User: This nanobody is designed against an Ig-like domain-containing protein from Neisseriaceae. How does it sit?

Target: MKKALFLALCGLFAAAAHAGCTESGQQCVHYKNGNVAGEGACSVKKCQTPTGSSLSWKQKNGPAVSVETDAKSGKTLVNKKPGGQVKNGNAASMGLTCYAADANKNEQFCATSY

Starting nanobody: QVQLVESGGGLVQAGGSLRLSCAASGFTVRNNRMHWYRQAPGKEREWVAAIEDDDGSTHYADSVKGRFTISRDNAKNTVYLQMNSLKPEDTAVYYCNVLLRNSRGDRTFYWGQGTQVTVSS

Predicted starting complex, target first:
């Protein structure tokens, strides 16, 4: 009798753990030196936790991309290097948000702004 | 000269259907990945669907998957968007779009003028 109650609580805990991530079909664009290096449909995984957030996808005919922001420090890593959001007017006109490493802002990885 | 001309928009009640057309000239639809985008008032453009240049495989944003179908007629050099089970949230200007090289050799996106779709509740 009481063992079934504990299983229901475990189910609630598991559901709360899955609420931190979503994955969606999106459009992703890769820029090099202001030119489109690649474009394609992508599956974008977005995770939000108390310690931080992440955004990741595989660029069609291009690299895997990760964007990680630490909630405490506010520091952002793009492909494990210091970086963040960058301006790209062409991408913004398509509802995309772009990210780059600080050391190479000419290479930009853009995904839908959801 | 590249040109994209959307048509087929209009006013429709929720639950209804529309078929949009994108007539292309200056390039071959079969040889290029084609897209539909939409822009609702006060919002940024959002990607809706794409059809691949090679095998003709299709891709959809989650918000339209199962309701919208992208297709092409290579003989007419035209791309279509069949929109079923329309919702008020689908109200937008719909654009077709293609990535092509410009005269400098840079890859850039080309847009049509758009067609208005209005879905009443």
């Amino acid at each position: 009798m009481k063992k079934a109650l504990f299983l229901a609580l475990c189910g609630l805990f598991a559901a709360a753990a899955h609420a931190g991530c979503t994955e969606s079909g999106q459009q992703c664009v890769h820029y090099k030196n202001g030119n489109v290096a690649g474009e394609g449909a992508c599956s974008v995984k977005k995770c939000q936790t108390p310690t931080g957030s992440s955004l990741s996808w595989k660029q069609k005919n291009g690299p895997a991309v990760s964007v990680e922001t630490d909630a405490k420090s506010g520091k952002t890593l793009v492909n494990k290097k210091p970086g963040g959001q960058v301006k790209n007017g062409n991408a913004a006109s398509m509802g995309l948000t772009c990210y780059a490493a600080d050391a190479n802002k000419n290479e930009q990885f853009c995904a839908t702004s959801y | 000269q590249v040109q994209l001309v959307e048509s087929g928009g209009g006013l429709v009640q929720a639950g209804g259907s529309l078929r949009l057309s994108c007539a292309a000239s200056g390039f071959t639809v079969r040889n290029n990945r084609m897209h539909w985008y939409r822009q609702a008032p006060g919002k940024e453009r959002e990607w809706v669907a794409a059809i691949e240049d090679d095998d003709g495989s299709t891709h959809y944003a989650d918000s339209v998957k199962g309701r919208f179908t992208i297709s092409r007629d290579n003989a007419k050099n035209t791309v279509y968007l069949q929109m079923n089970s329309l919702k008020p949230e689908d109200t937008a200007v719909y654009y077709c779009n293609v990535l092509l090289r410009n005269s400098r050799g840079d890859r850039t996106f080309y847009w049509g003028q758009g067609t208005q779709v209005t879905v009443s509740s």

Expert: Every structure and every verdict on binding here comes from prediction, not measurement. Numbering is sequential along each chain.

The nanobody lies against the target's strands. Its Arg33 and His35, in CDR1, hydrogen-bond to target Glu39, with Arg33 adding a salt bridge. In CDR2, Glu52 pairs with target Lys60. CDR3's Leu99 and Phe109 cover target Val36 and Glu39, while framework residues Tyr37, Arg45 and Trp111 gather around target Met94. Each trial is compared with the incumbent, the best design so far.

User: Judge Glu52→Asn: does binding drop?

Expert: Yes, predicted binding drops sharply. The salt bridge to target Lys60 disappears, and the shorter, neutral Asn finds no lasting partner. In this setting, the charge pair seems important.

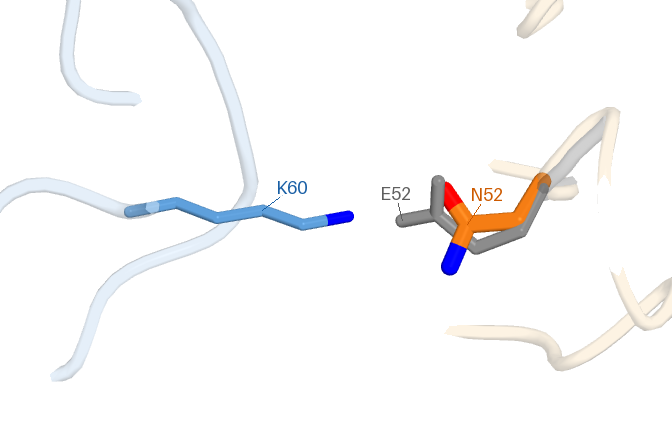
Glu52→Asn by target Lys60, with the old side chain gray, the new one orange and target residues blue. Only one of the repeated predictions is pictured each time, with dashes for its possible hydrogen bonds; some don't hold up in repeat predictions, and the text doesn't count them.

User: True or false: Arg33→Met + His35→Trp + Asp106→Ser + Phe109→Leu would cost binding.

Expert: True, the predicted loss is large, and no reliable pose emerges. Both polar partners of target Glu39 go at once, a plausible cause, though no swap is isolated.

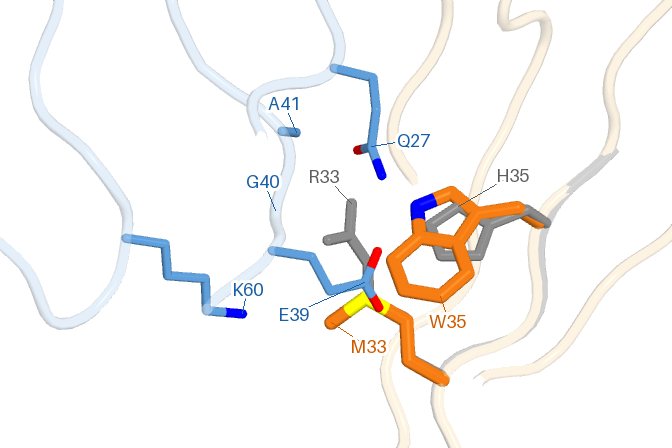
Arg33→Met and His35→Trp, overlaid on the incumbent's pose near target Glu39 and Gly40.

User: Does Glu52→Arg make a better or a worse binder?

Expert: A far worse one, as modelled, with no dependable placement. A positive side chain replaces the partner of target Lys60, so repulsion is a likely reason.

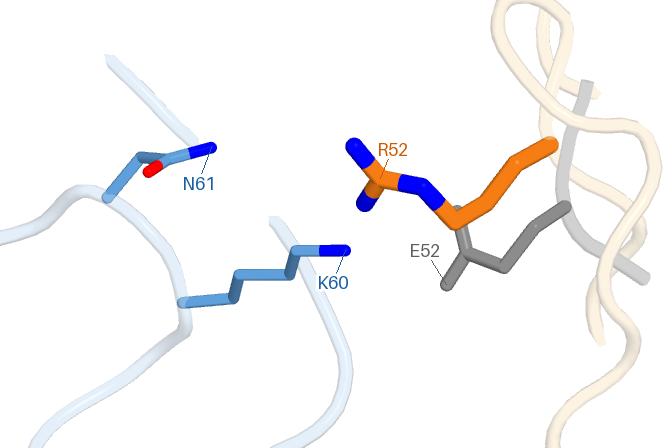
Glu52→Arg near target Lys60 and Asn61.

User: Give me a call on Asp106→Leu + Arg107→Asn + Phe109→Gln: keep, cut or indifferent?

Expert: Cut; predicted binding falls steeply and the pose is uncertain. Phe109 lies against target Val29, Val36, Glu39 and Met94. Polar Gln probably suits that largely greasy patch poorly, though the other CDR3 swaps may contribute.

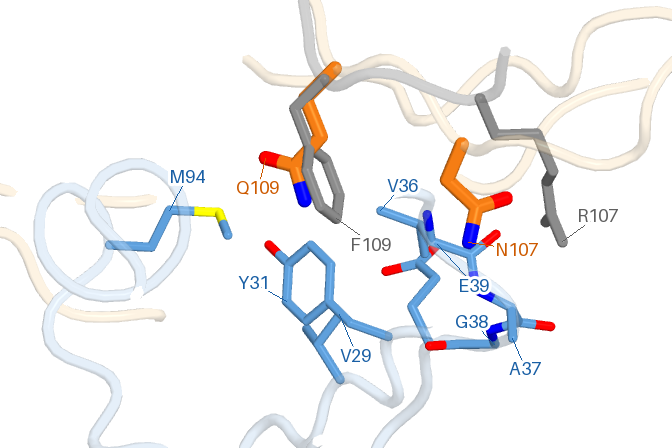
Phe109→Gln and Arg107→Asn, overlaid on the incumbent's pose near target Val29, Val36 and Met94.

User: Does Asn31→Ser + Asn32→Ser + Ser103→Arg + Asp106→Ile hold the target more tightly?

Expert: Seemingly not; the computed grip stays similar. Positions 31, 32 and 103 have no stable contact before or after. Ile106 only grazes target Asn35, where Asp rested, and Arg45 leaves target Met94, suggesting both contacts are dispensable. The incumbent stays.

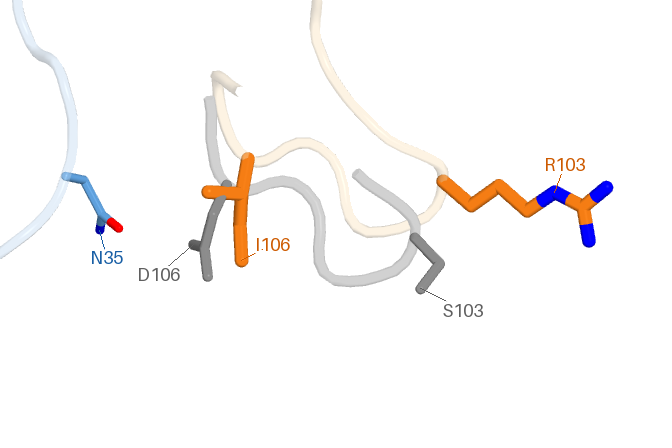
Asp106→Ile and Ser103→Arg, with target Asn35.

User: I'm deciding whether to order Arg33→His + Leu99→Val + Asp106→Ser + Arg107→His. Better or worse?

Expert: Much worse, by prediction, without a settled pose. Shorter side chains at 33 and 99 may fall short of target Glu39 and Val36, but the blame can't be divided.

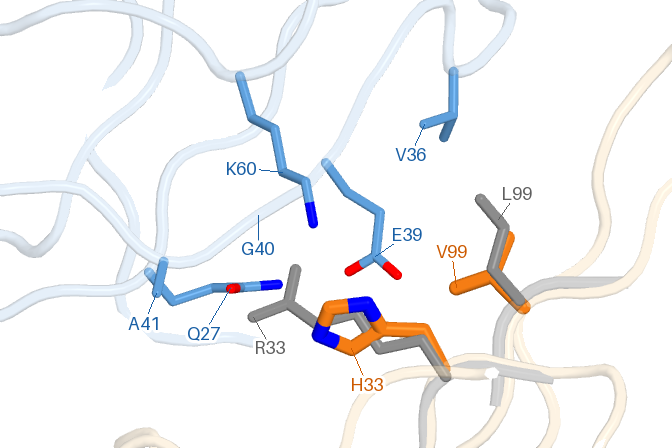
Arg33→His and Leu99→Val, overlaid on the incumbent's pose near target Val36 and Glu39.

User: Judge Arg107→Lys: does binding drop?

Expert: No, it is predicted to hold steady. Arg brushes target Val36, Ala37 and Gly38; Lys, also long and positive, brushes the first two. The incumbent keeps Arg.

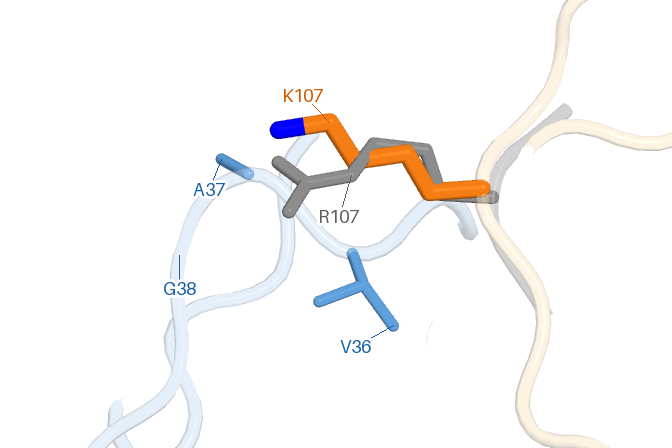
Arg107→Lys beside target Val36, Ala37 and Gly38.

User: True or false: His35→Phe + Asp106→Met + Arg107→Phe + Phe109→Trp would cost binding.

Expert: True, heavily so in the model, which finds no convincing pose. Phe cannot replace His35's hydrogen bond to target Glu39, one possible cause among these swaps.

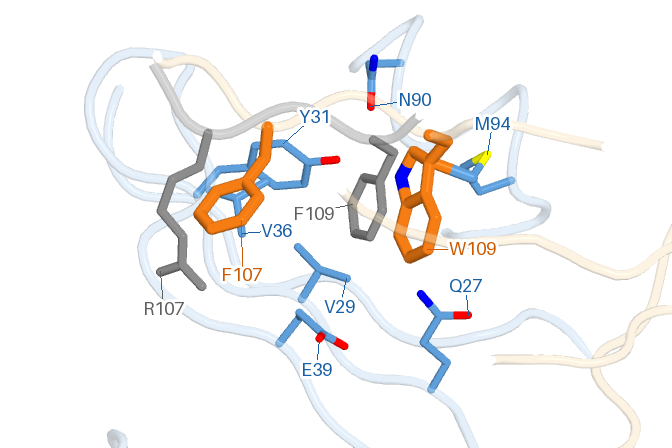
Phe109→Trp and Arg107→Phe near target Val29, Val36, Glu39 and Met94.

User: Is Arg33→Gly + Leu99→Tyr + Phe109→Tyr a better or a worse binder?

Expert: A much worse one, computationally, with its placement unresolved. Gly removes the salt bridge to target Glu39, while the tyrosines bring bulk and hydroxyls toward target Val36. Any of these could hurt.

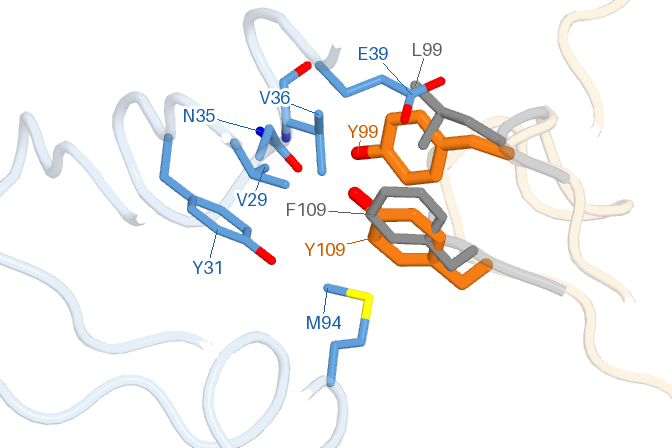
Phe109→Tyr and Leu99→Tyr, overlaid on the incumbent's pose near target Val36 and Glu39.

User: Your call on Leu99→Met: keep, cut or indifferent?

Expert: Cut; expected binding worsens greatly, and no trustworthy pose remains. Met is hydrophobic too, so the fit against target Val36 and Glu39 may depend on Leu's compact, branched shape.

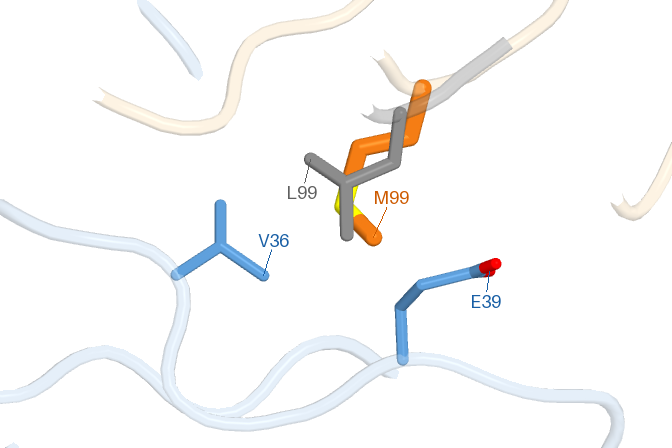
Leu99→Met beside target Val36 and Glu39.

User: Does Phe109→Trp hold on more tightly?

Expert: Seemingly yes; predicted binding improves, making this the incumbent. Trp meets the same target residues, Val29, Val36, Glu39 and Met94, while Arg45 leaves Met94 and Leu99 leaves Glu39. The larger ring may fill the patch better, but the contacts alone don't explain the gain.

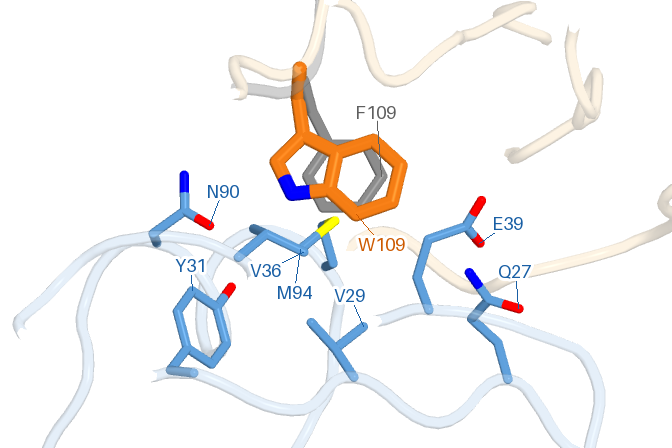
Phe109→Trp among target Val29, Val36, Glu39 and Met94.

User: Should I order His35→Arg + His59→Tyr + Leu99→Phe + Asp106→Asn? Better or worse?

Expert: Far worse, the prediction says, with no clear pose. Larger side chains replace those meeting target Glu39, Ala41 and Val36, so crowding is plausible.

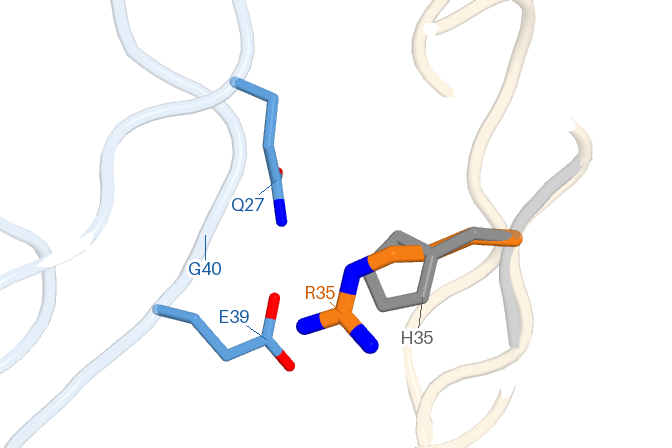
His35→Arg, overlaid on the incumbent's pose near target Gln27, Glu39 and Gly40.

User: Judge Arg33→Met + Leu99→Met + Arg107→Thr: does binding drop?

Expert: Yes, modelled binding plunges and the pose is doubtful. The swaps remove Arg33's salt bridge and the hydrogen bond Arg107 now makes to target Ala37's backbone. They also include Met99, damaging on its own earlier.

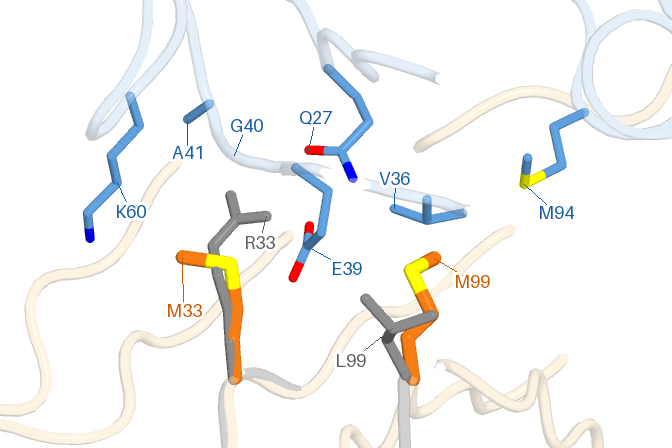
Arg33→Met and Leu99→Met, overlaid on the incumbent's pose near target Val36, Glu39 and Gly40.

User: True or false: Arg33→Tyr + His59→Phe + Leu99→Arg + Arg107→Phe would cost binding.

Expert: True, with a large predicted loss and no firm placement. Arg99 would press a charge against hydrophobic target Val36, though changes facing target Glu39, Ala41 and Ala37 could matter too.

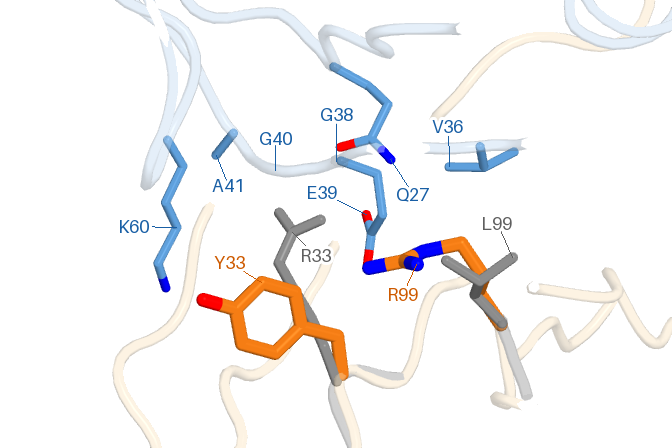
Arg33→Tyr and Leu99→Arg, overlaid on the incumbent's pose near target Val36 and Glu39.

User: Does Arg33→Leu + Asp106→Lys + Trp109→Phe make a better or a worse binder?

Expert: A better one, as computed, and all three swaps carry forward. Leu33 rests on target Glu39 without a salt bridge, so that bridge appears optional. Lys106 skims target Gly34 and Asn35, Phe109 covers the same patch as Trp, and Leu99 regains Glu39. No single swap can claim the gain.

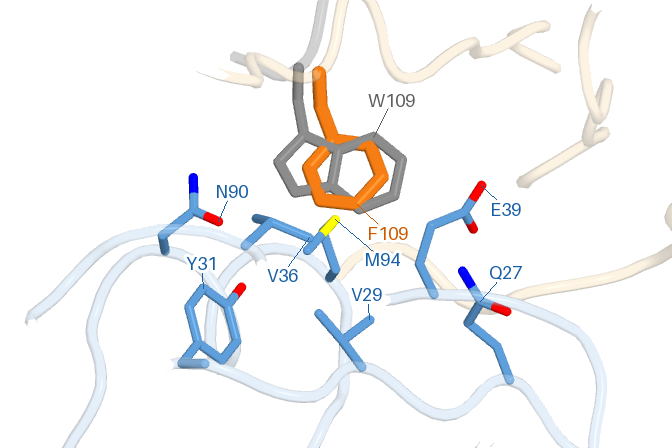
Trp109→Phe among target Val29, Val36, Glu39 and Met94.

User: Keep, cut or indifferent on Leu33→Thr + Glu52→Asn + Leu100→Val + Phe109→Trp?

Expert: Keep; predicted binding improves, giving a new incumbent. Thr33 shifts from target Glu39 to Gly40. Asn52 hydrogen-bonds to target Ala41's backbone and lies against Lys60. Trp109 gives up target Val36 but hydrogen-bonds to Asn90, and position 100 stays out of contact. Elsewhere, His35 reaches target Gln27, while Asp62 loses its bond to target Gly25.

Notably, the binder's Asp54 now forms a salt bridge with Lys60. That may be why Asn52, so costly alone, is tolerated here, though the credit can't be separated.

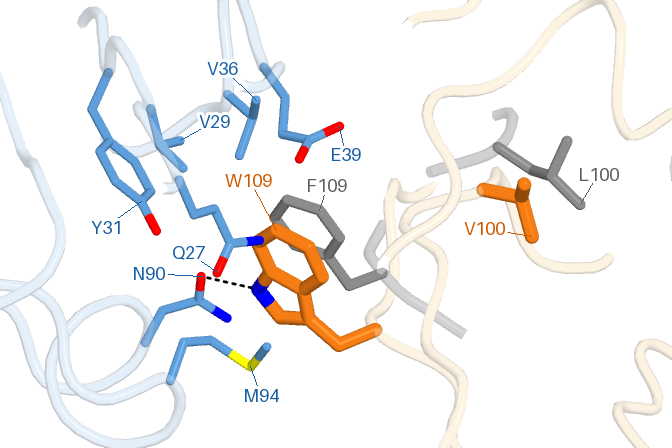
Phe109→Trp and Leu100→Val, with target Val29, Glu39, Asn90 and Met94.

User: Does Leu99→Phe grip more tightly?

Expert: Seemingly not; its modelled grip loosens. Phe keeps target Val36 but loses Glu39, and Trp109's hydrogen bond to target Asn90 disappears. The ring may nudge Trp109 out of place. Leu stays.

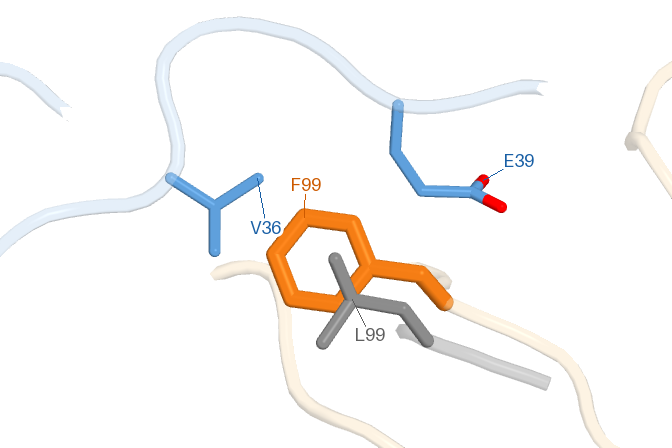
Leu99→Phe beside target Val36 and Glu39.

User: If I order Asn31→Asp, is it better or worse?

Expert: Neither; predicted binding is about the same. Neither side chain engages the target steadily, and a new contact between His59 and target Gly25 brings no evident benefit. The incumbent stands.

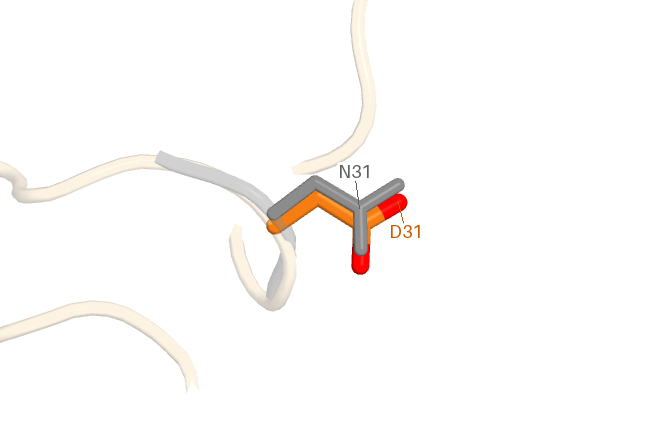
Asn31→Asp, with no target residue close enough to draw.

User: Judge Arg107→Lys on this incumbent: does binding drop?

Expert: No, it holds steady in the prediction. Arg's hydrogen bond to target Val36's backbone gives way to simple packing on Val36, suggesting the bond adds little. Arg stays.

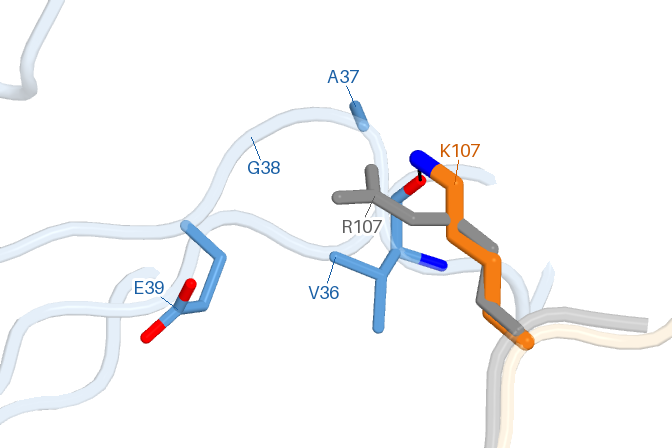
Arg107→Lys beside target Val36, Ala37, Gly38 and Glu39.

User: Which design comes out best, and what does this target want?

Expert: The best carries Arg33→Thr + Glu52→Asn + Leu100→Val + Asp106→Lys + Phe109→Trp. It is predicted to bind far better than the start, with a confidently modelled interface.

Its sequence: QVQLVESGGGLVQAGGSLRLSCAASGFTVRNNTMHWYRQAPGKEREWVAAINDDDGSTHYADSVKGRFTISRDNAKNTVYLQMNSLKPEDTAVYYCNVLVRNSRGKRTWYWGQGTQVTVSS

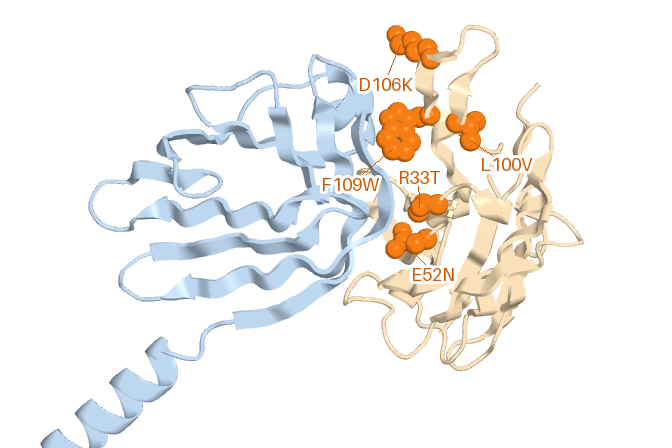
The final complex, target pale blue and binder pale orange, with side chains that differ from the start as orange spheres.

The predictions favor Trp or Phe at binder position 109, over target Val29, Glu39 and Met94, with Trp also able to bond to Asn90. Beside it, they favor Leu99 against target Val36 and Glu39. His35 hydrogen-bonds to target Gln27 and Glu39 and seems worth keeping, though it is never swapped alone. Target Lys60 appears to want an acidic partner in CDR2, whether Glu52 or, in the best design, Asp53 and Asp54. The framework completes the interface, with Tyr37 and Trp111 on target Met94 and Trp47 along target Gly25 to Gln27.

There is latitude at binder positions 31 and 106, Arg or Lys serves at 107, and position 33 takes Leu or Thr alongside other swaps. The predictions argue against Met or Phe at 99, Arg at 52, and leaving target Lys60 without an acidic partner.